User: The target is a PaaI family thioesterase from Bacillales: MANNLSTRKEIIFKTLQAEPYANFLGFKLISAEDGCAVAEVMPTENMLNSHGTVHGGVIFSIADFVFAAASNSYGQIAVGVNNNINYLSAAFPNKLLRAEAKEVRRTRKLAWYSIKVFSEDELVATMEAMVYVKSEYFVKE
The starting antibody Fv is: VH: QVQLVQSGAEVKKPGASVKVSCKAFGYTFTDGFMHWVRQAPGQGLEWVGWISGFSGITRYAQKFQGRVTMTRDTSISTAYMELSRLRSDDTAVYYCARVNSSSGLAFGSWGQGTMVTVSS VL: DIQMTQSPSSVSASVGDRVTIACQASQYIYDDLNWYQQRPGKAPQLLIYKASNLQSGVPSRFSGSGSGTDFTLTINSLQPEDFATYYCQQSKSSPSTFGGGTKLEIK

This is the structural model for those sequences.
Amino acid sequence: MANNLSTRKEIIFKTLQAEPYANFLGFKLISAEDGCAVAEVMPTENMLNSHGTVHGGVIFSIADFVFAAASNSYGQIAVGVNNNINYLSAAFPNKLLRAEAKEVRRTRKLAWYSIKVFSEDELVATMEAMVYVKSEYFVKE
Amino acid sequence: QVQLVQSGAEVKKPGASVKVSCKAFGYTFTDGFMHWVRQAPGQGLEWVGWISGFSGITRYAQKFQGRVTMTRDTSISTAYMELSRLRSDDTAVYYCARVNSSSGLAFGSWGQGTMVTVSS
Amino acid sequence: DIQMTQSPSSVSASVGDRVTIACQASQYIYDDLNWYQQRPGKAPQLLIYKASNLQSGVPSRFSGSGSGTDFTLTINSLQPEDFATYYCQQSKSSPSTFGGGTKLEIK
């Protein structure tokens, strides 16, 4: 019998990191385990708003990516039902953008997440988010 | 005001480990990163690594990879740096430092330093 | 990693003198360059951030300039309290790195 726990965690991570939208945006998944996740991107010229800072849509997208990775890190399908984001300061090109997600609470059907987005050391956004947890798994139990 | 208060001086023998603490006051600990910087006697400043207050993810300078472990306890707003397999050239003052949100990623706040002496 | 080369390693000067200290980065760092003052037995203190912005409470005799790879700290009309060691530091990317320091001594 193969090492099923280690193999299962690897399959989950590869599935989450392979998200087509995240790959289109160049997001790299750093970790996703036990309701927590971290992702990074170096912003490109195509990610800027009209004032030359990182577009709020990009900041939201990386926050949403780590939220999805964190909530689905157990291999059970969870779908986002609410996001509330606050933008606290500008993020700049050529500074690494990092999003970090933590599970606040999980019940059988609902889970809540806290997300922070950093431009290098600077906190640029916070997000609170909630998923509905489905009975289905995307990887064998 | 932001204040970083470090644990007291340590004397260790070669091969031992040391764990230095840094208690943070005056900001939300989970909104930022704690950096560690050391300075050997008569020498310059050397960055050791950082830890995220929020996630606990770490990044270490390559020189310390495998010998340094950074942790934190968010319930008491405290960061820790542990250095193992100590040798005499690890003798230094170890500082914790924090980026201020208004100072362009510069270290605007520093702990008072913790002297670690490694001698036989 | 981005290497920071600081020069000179030491300088002797008198009260009232003008001193310049240079810092060069091995890669383009825009204006993500910071300057610190360290007095003997004390932690470093931030003087200048983002190449040219004075930290609150820092006297106007201190100024910073440069961008890209070449940066300068200038101290006009030295005072007795300015005799210390000065460090530059890049904050463009991890790992954050420091120059080797410049010790400013009284002549």
Where does it sit?

Expert: It covers several target strands and neighbouring loops, a surface rich in charged residues such as E40, K95, R98, E100, K116 and D121. Heavy-chain loops make most of the contacts, while light-chain CDR-L1 reaches N94 and K95. Binder residues carry H: or L:, target residues have no prefix, and numbering is sequential along each chain. All structures and binding effects here are computed, not measured.

User: Take the start as the reference. In CDR-H2, H:R59 forms a salt bridge with E40 but lies near the positive R98. What does H:R59D do?

Expert: Computed binding goes down sharply, and the candidate cannot be placed reliably. Aspartate might suit R98, but trading the E40 bridge for repulsion probably costs more.

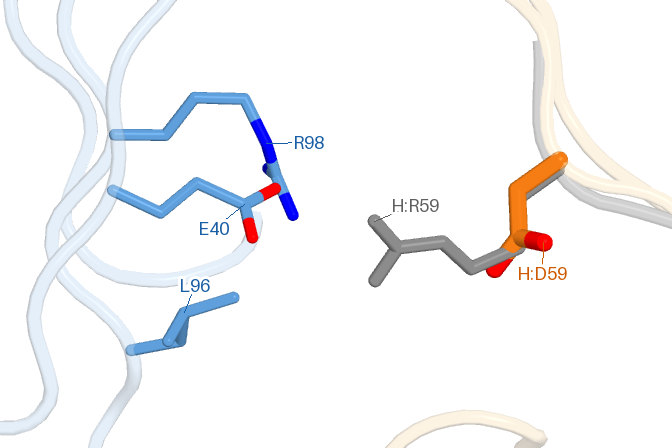
H:R59D is overlaid on the reference pose near E40 and R98, with the old side chain gray, the new one orange and target residues blue. Throughout, dashed lines are the polar contacts of just the one model drawn; the text goes by what most predictions agree on, which may be fewer bonds.

User: H:F33 in CDR-H1 rests against F118 and D121, and H:S55 in CDR-H2 hydrogen-bonds to E100. What about H:F33Y with H:S55F?

Expert: The pair sends computed binding far down, leaving no trustworthy pose. Phenylalanine lacks serine's hydroxyl and may crowd E100, though either mutation could be responsible.

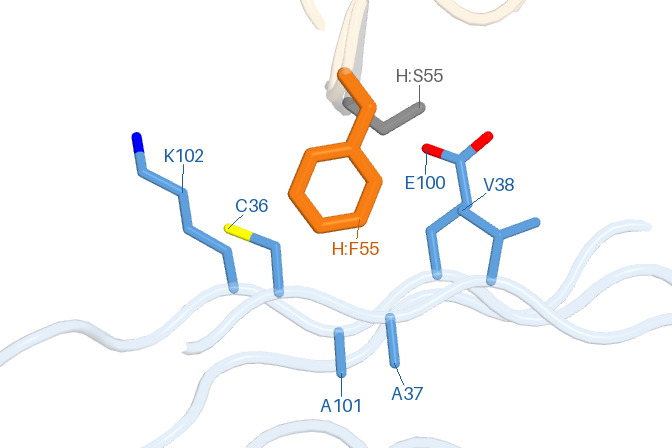
H:S55F is shown with V38, E100 and K102.

User: H:I57 in CDR-H2 touches V38. How does H:I57F fare?

Expert: Computed binding goes up, and this candidate becomes the reference. The ring keeps V38 and also reaches I30, so it probably covers this hydrophobic patch more fully.

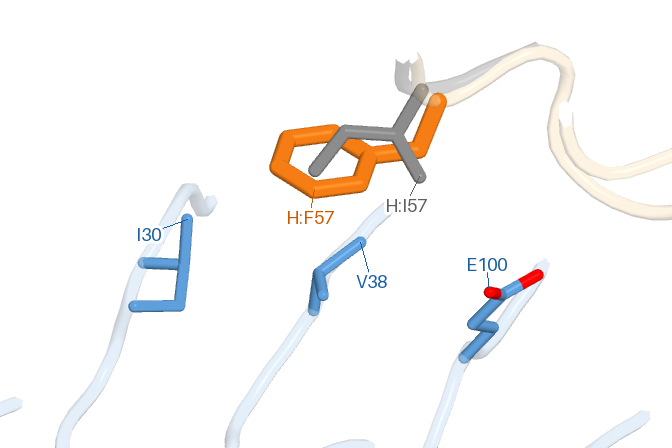
H:I57F appears beside I30, V38 and E100.

User: H:D31 in CDR-H1 forms a salt bridge with K116 and leans on L123. What happens with H:D31N?

Expert: Computed binding stays about level, so the reference stands. Asparagine still meets L123 and hydrogen-bonds to K116, suggesting that a neutral polar partner is enough for this lysine.

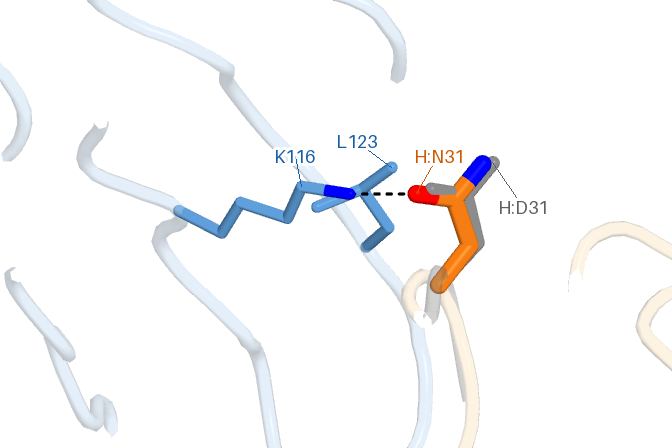
H:D31N is drawn with K116 and L123.

User: H:S55 hydrogen-bonds to E100, while L:K92 in CDR-L3 only grazes N94 and E120. What about H:S55A plus L:K92Y?

Expert: Computed binding goes down a long way. H:A55 still touches E100, with a backbone hydrogen bond, L:Y92 lies against N94, and L:S91 gains a backbone hydrogen bond to K95. These contacts do not explain the drop. The missing serine hydroxyl may matter, but neither mutation is tested alone.

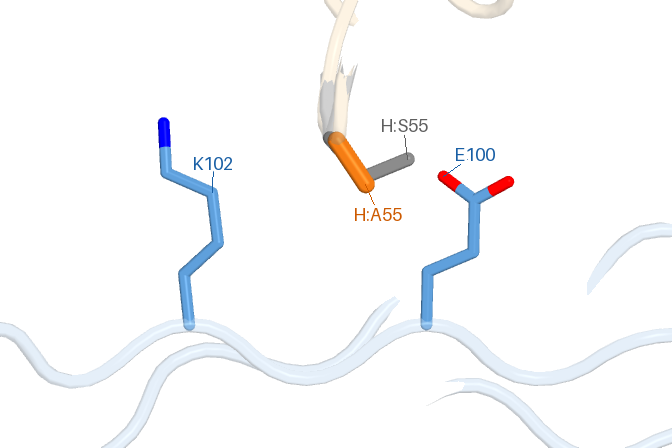
H:S55A is shown near E100 and K102.

User: L:D32 in CDR-L1 makes a salt bridge with K95. What does L:D32N do?

Expert: It takes computed binding down. The asparagine holds no lasting contact with the target, so K95, unlike K116, seems to need a charged partner.

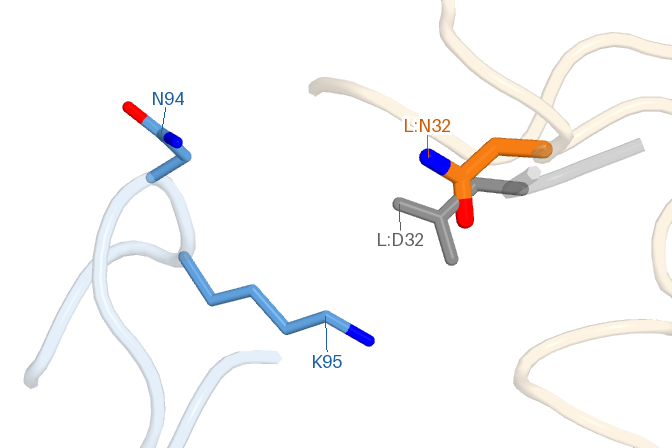
L:D32N appears with N94 and K95.

User: In CDR-H1, H:T30 has a backbone hydrogen bond to K116, and H:F33 meets F118 and D121. How about H:T30S with H:F33A?

Expert: There is little change in computed binding, and neither is kept. H:S30 retains the backbone bond and adds another hydrogen bond to K116, while H:A33 only brushes D121. H:F57 now touches R98, and H:R59 no longer sits close to that like charge. Either the ring at H:33 is dispensable or these gains offset its loss.

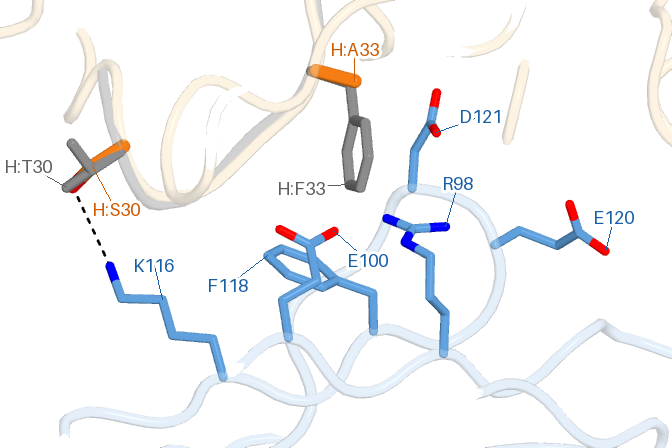
H:T30S and H:F33A are shown with R98, K116, F118 and D121.

User: In CDR-H2, H:W50 lies against R98. H:F54 contacts E100, K102, S114 and K116, with a backbone hydrogen bond to K102. What follows from H:W50Y and H:F54K?

Expert: Computed binding goes down steeply, with no dependable pose. A lysine between K102 and K116 would probably be repelled, and tyrosine may cover R98 less well, but their effects cannot be separated.

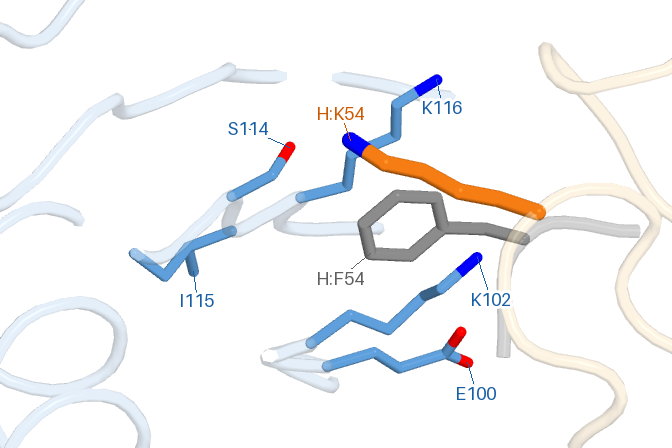
H:F54K is overlaid on the reference pose among E100, K102, S114 and K116.

User: H:S52 in CDR-H2 hydrogen-bonds to E100, and H:L105 in CDR-H3 sits against K95, E120 and D121. And H:S52T with H:L105W?

Expert: Together they drive computed binding far down, and the placement becomes uncertain. Both add bulk, so crowding at either position is plausible.

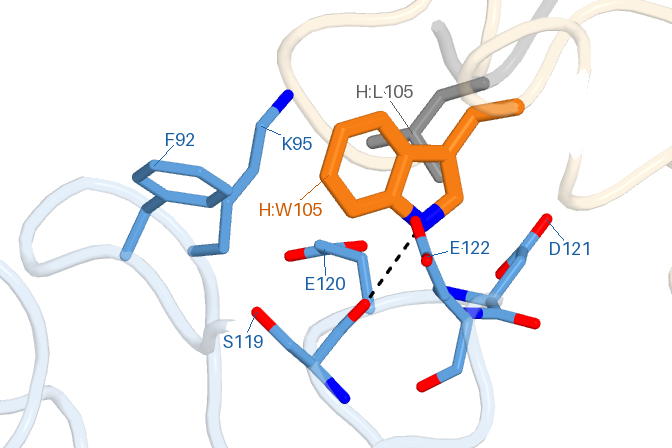
H:L105W is drawn with K95, E120 and D121.

User: In CDR-L1, L:Y30 touches N94, and L:D32 pairs with K95. What about L:Y30R and L:D32M?

Expert: Computed binding goes down heavily, and no clear pose emerges. The pair removes the acid facing K95 and adds a positive charge nearby, which probably suits that loop poorly.

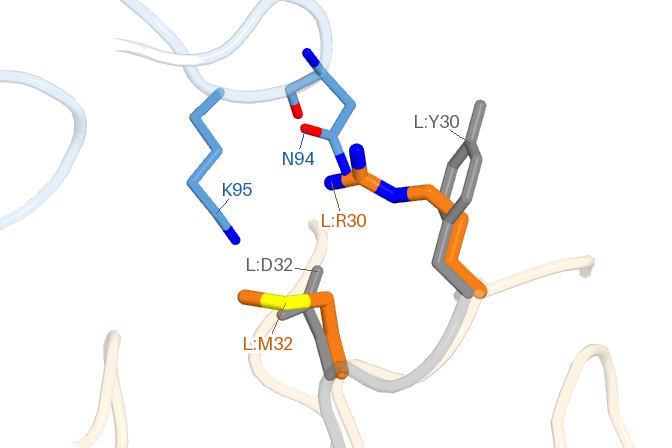
L:Y30R and L:D32M are overlaid on the reference pose by N94 and K95.

User: What if that same partner of K95 changes alone, as L:D32G?

Expert: This candidate's computed binding is far down, with no reliable contacts to read. Glycine loses the charge, as asparagine does, and may also loosen the loop, which could explain the larger drop.

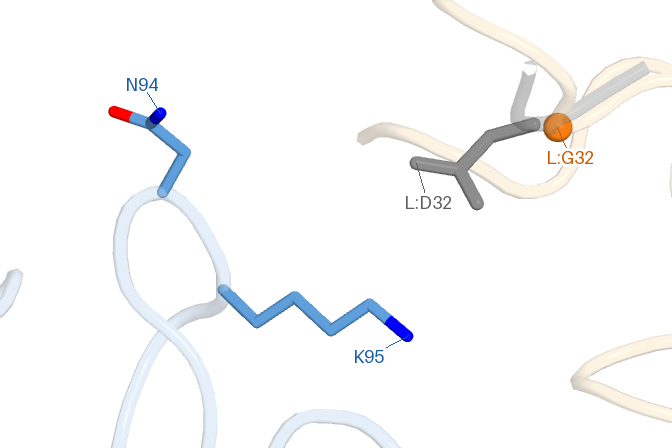
L:D32G is shown beside N94 and K95.

User: With H:F54 lying between K102 and K116, and L:D32 bridging to K95, how does H:F54W plus L:D32N do?

Expert: Computed binding goes down sharply, and the pose is unresolved. L:D32N alone costs less, which suggests that tryptophan adds harm, perhaps by being too large for the site.

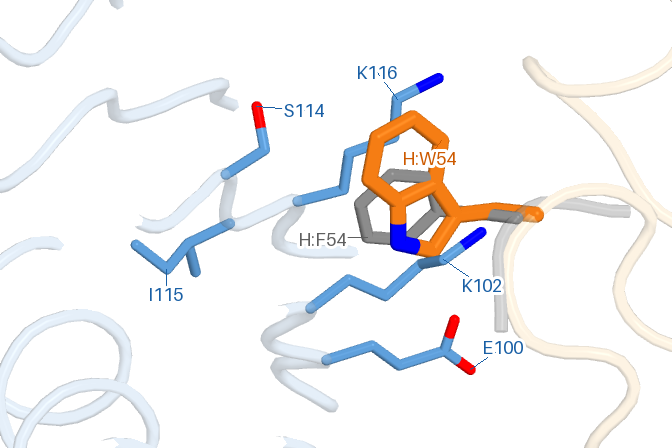
H:F54W appears among E100, K102, S114 and K116.

User: H:D31 contacts K116 and L123, while L:S94 in CDR-L3 has no consistent target contact. What about H:D31N with L:S94H?

Expert: Computed binding goes up, and both mutations join the reference. H:N31 again hydrogen-bonds to K116 and touches L123, while L:H94 just reaches E120 and D121. Since H:D31N alone changes little, the histidine probably supplies the gain, though such light contact hardly explains it.

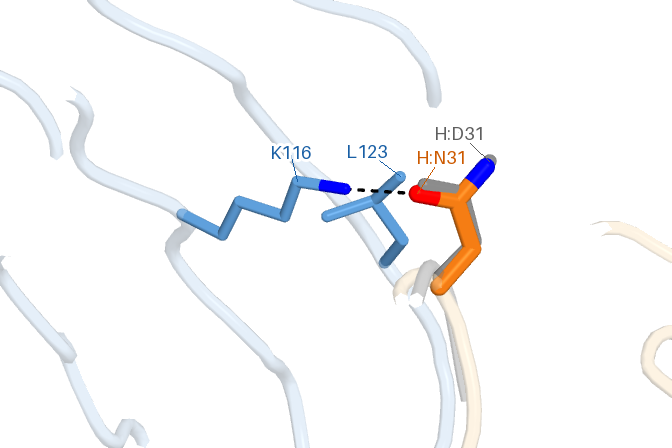
H:D31N is shown next to K116 and L123.

User: In CDR-H1, H:G32 makes no stable target contact, and H:F33 rests on F118 and D121. What do H:G32S and H:F33L do?

Expert: They move computed binding up, making this candidate the reference. H:S32 stays off the target, and H:L33 keeps only D121. Elsewhere, L:H94 gains a hydrogen bond to E120, H:F57 meets R98, and H:R59 is no longer close to R98. The same changes around R98 accompany H:F33A, so a smaller residue may let its neighbours settle, although H:S32 could also contribute.

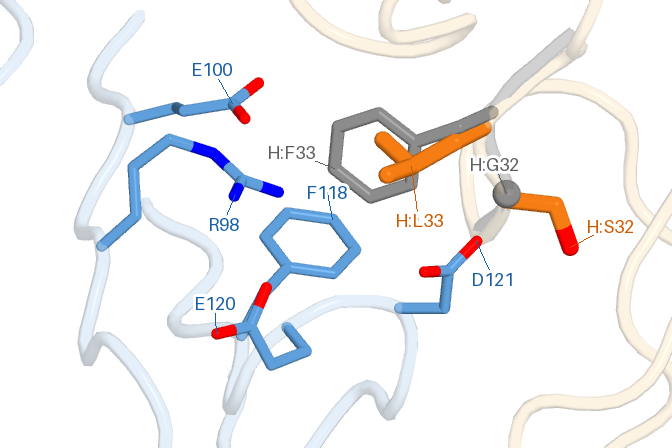
H:G32S and H:F33L are drawn with R98, F118, E120 and D121.

User: L:D32 pairs with K95, and L:H94 now hydrogen-bonds to E120. How about L:D32E with L:H94M?

Expert: Computed binding holds roughly steady, and the reference is unchanged. Glutamate preserves the K95 salt bridge, consistent with charge being what matters there. Methionine loses the E120 contact, so that bond may be modest in value, or its loss may be offset.

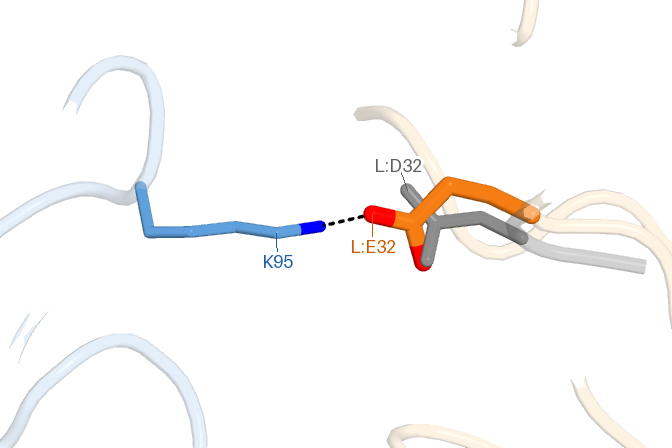
L:D32E is shown with K95.

User: Which design comes out best overall?

Expert: The one carrying H:D31N, H:G32S, H:F33L, H:I57F and L:S94H. Its computed binding is far above the start's, and its interface is predicted with confidence.
Its sequence is: VH: QVQLVQSGAEVKKPGASVKVSCKAFGYTFTNSLMHWVRQAPGQGLEWVGWISGFSGFTRYAQKFQGRVTMTRDTSISTAYMELSRLRSDDTAVYYCARVNSSSGLAFGSWGQGTMVTVSS VL: DIQMTQSPSSVSASVGDRVTIACQASQYIYDDLNWYQQRPGKAPQLLIYKASNLQSGVPSRFSGSGSGTDFTLTINSLQPEDFATYYCQQSKSHPSTFGGGTKLEIK

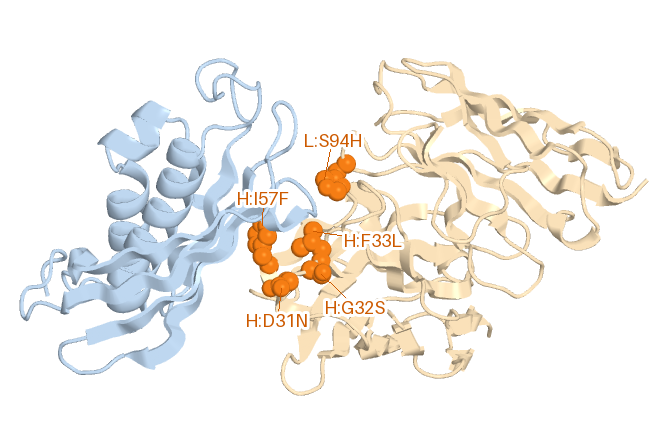
The whole final complex has the target in pale blue, the binder in pale orange and side chains that differ from the start as orange spheres.

User: What does this target want from a binder?

Expert: The predictions favor an acid at L:32 for K95, arginine at H:59 for E40, and phenylalanine at H:57 over I30 and V38. K116 accepts either aspartate or asparagine at H:31. Near E120 and D121, they favor histidine at L:94 and leucine at H:33 alongside serine at H:32, though these come from paired mutations.

They also favor keeping the rest of the CDR-H2 contacts: H:W50 against R98, H:F54 between K102 and K116, and the small hydroxyl side chains of H:S52 and H:S55 at E100. The evidence for these, and for H:L105 against K95 and E120, likewise comes from pairs. H:H35 and H:V99 contact D121 but are untested.

Avoid removing the charge at L:32 or reversing it at H:59, and be wary of a positive charge at H:54 or extra bulk at H:52, H:54, H:55 and H:105.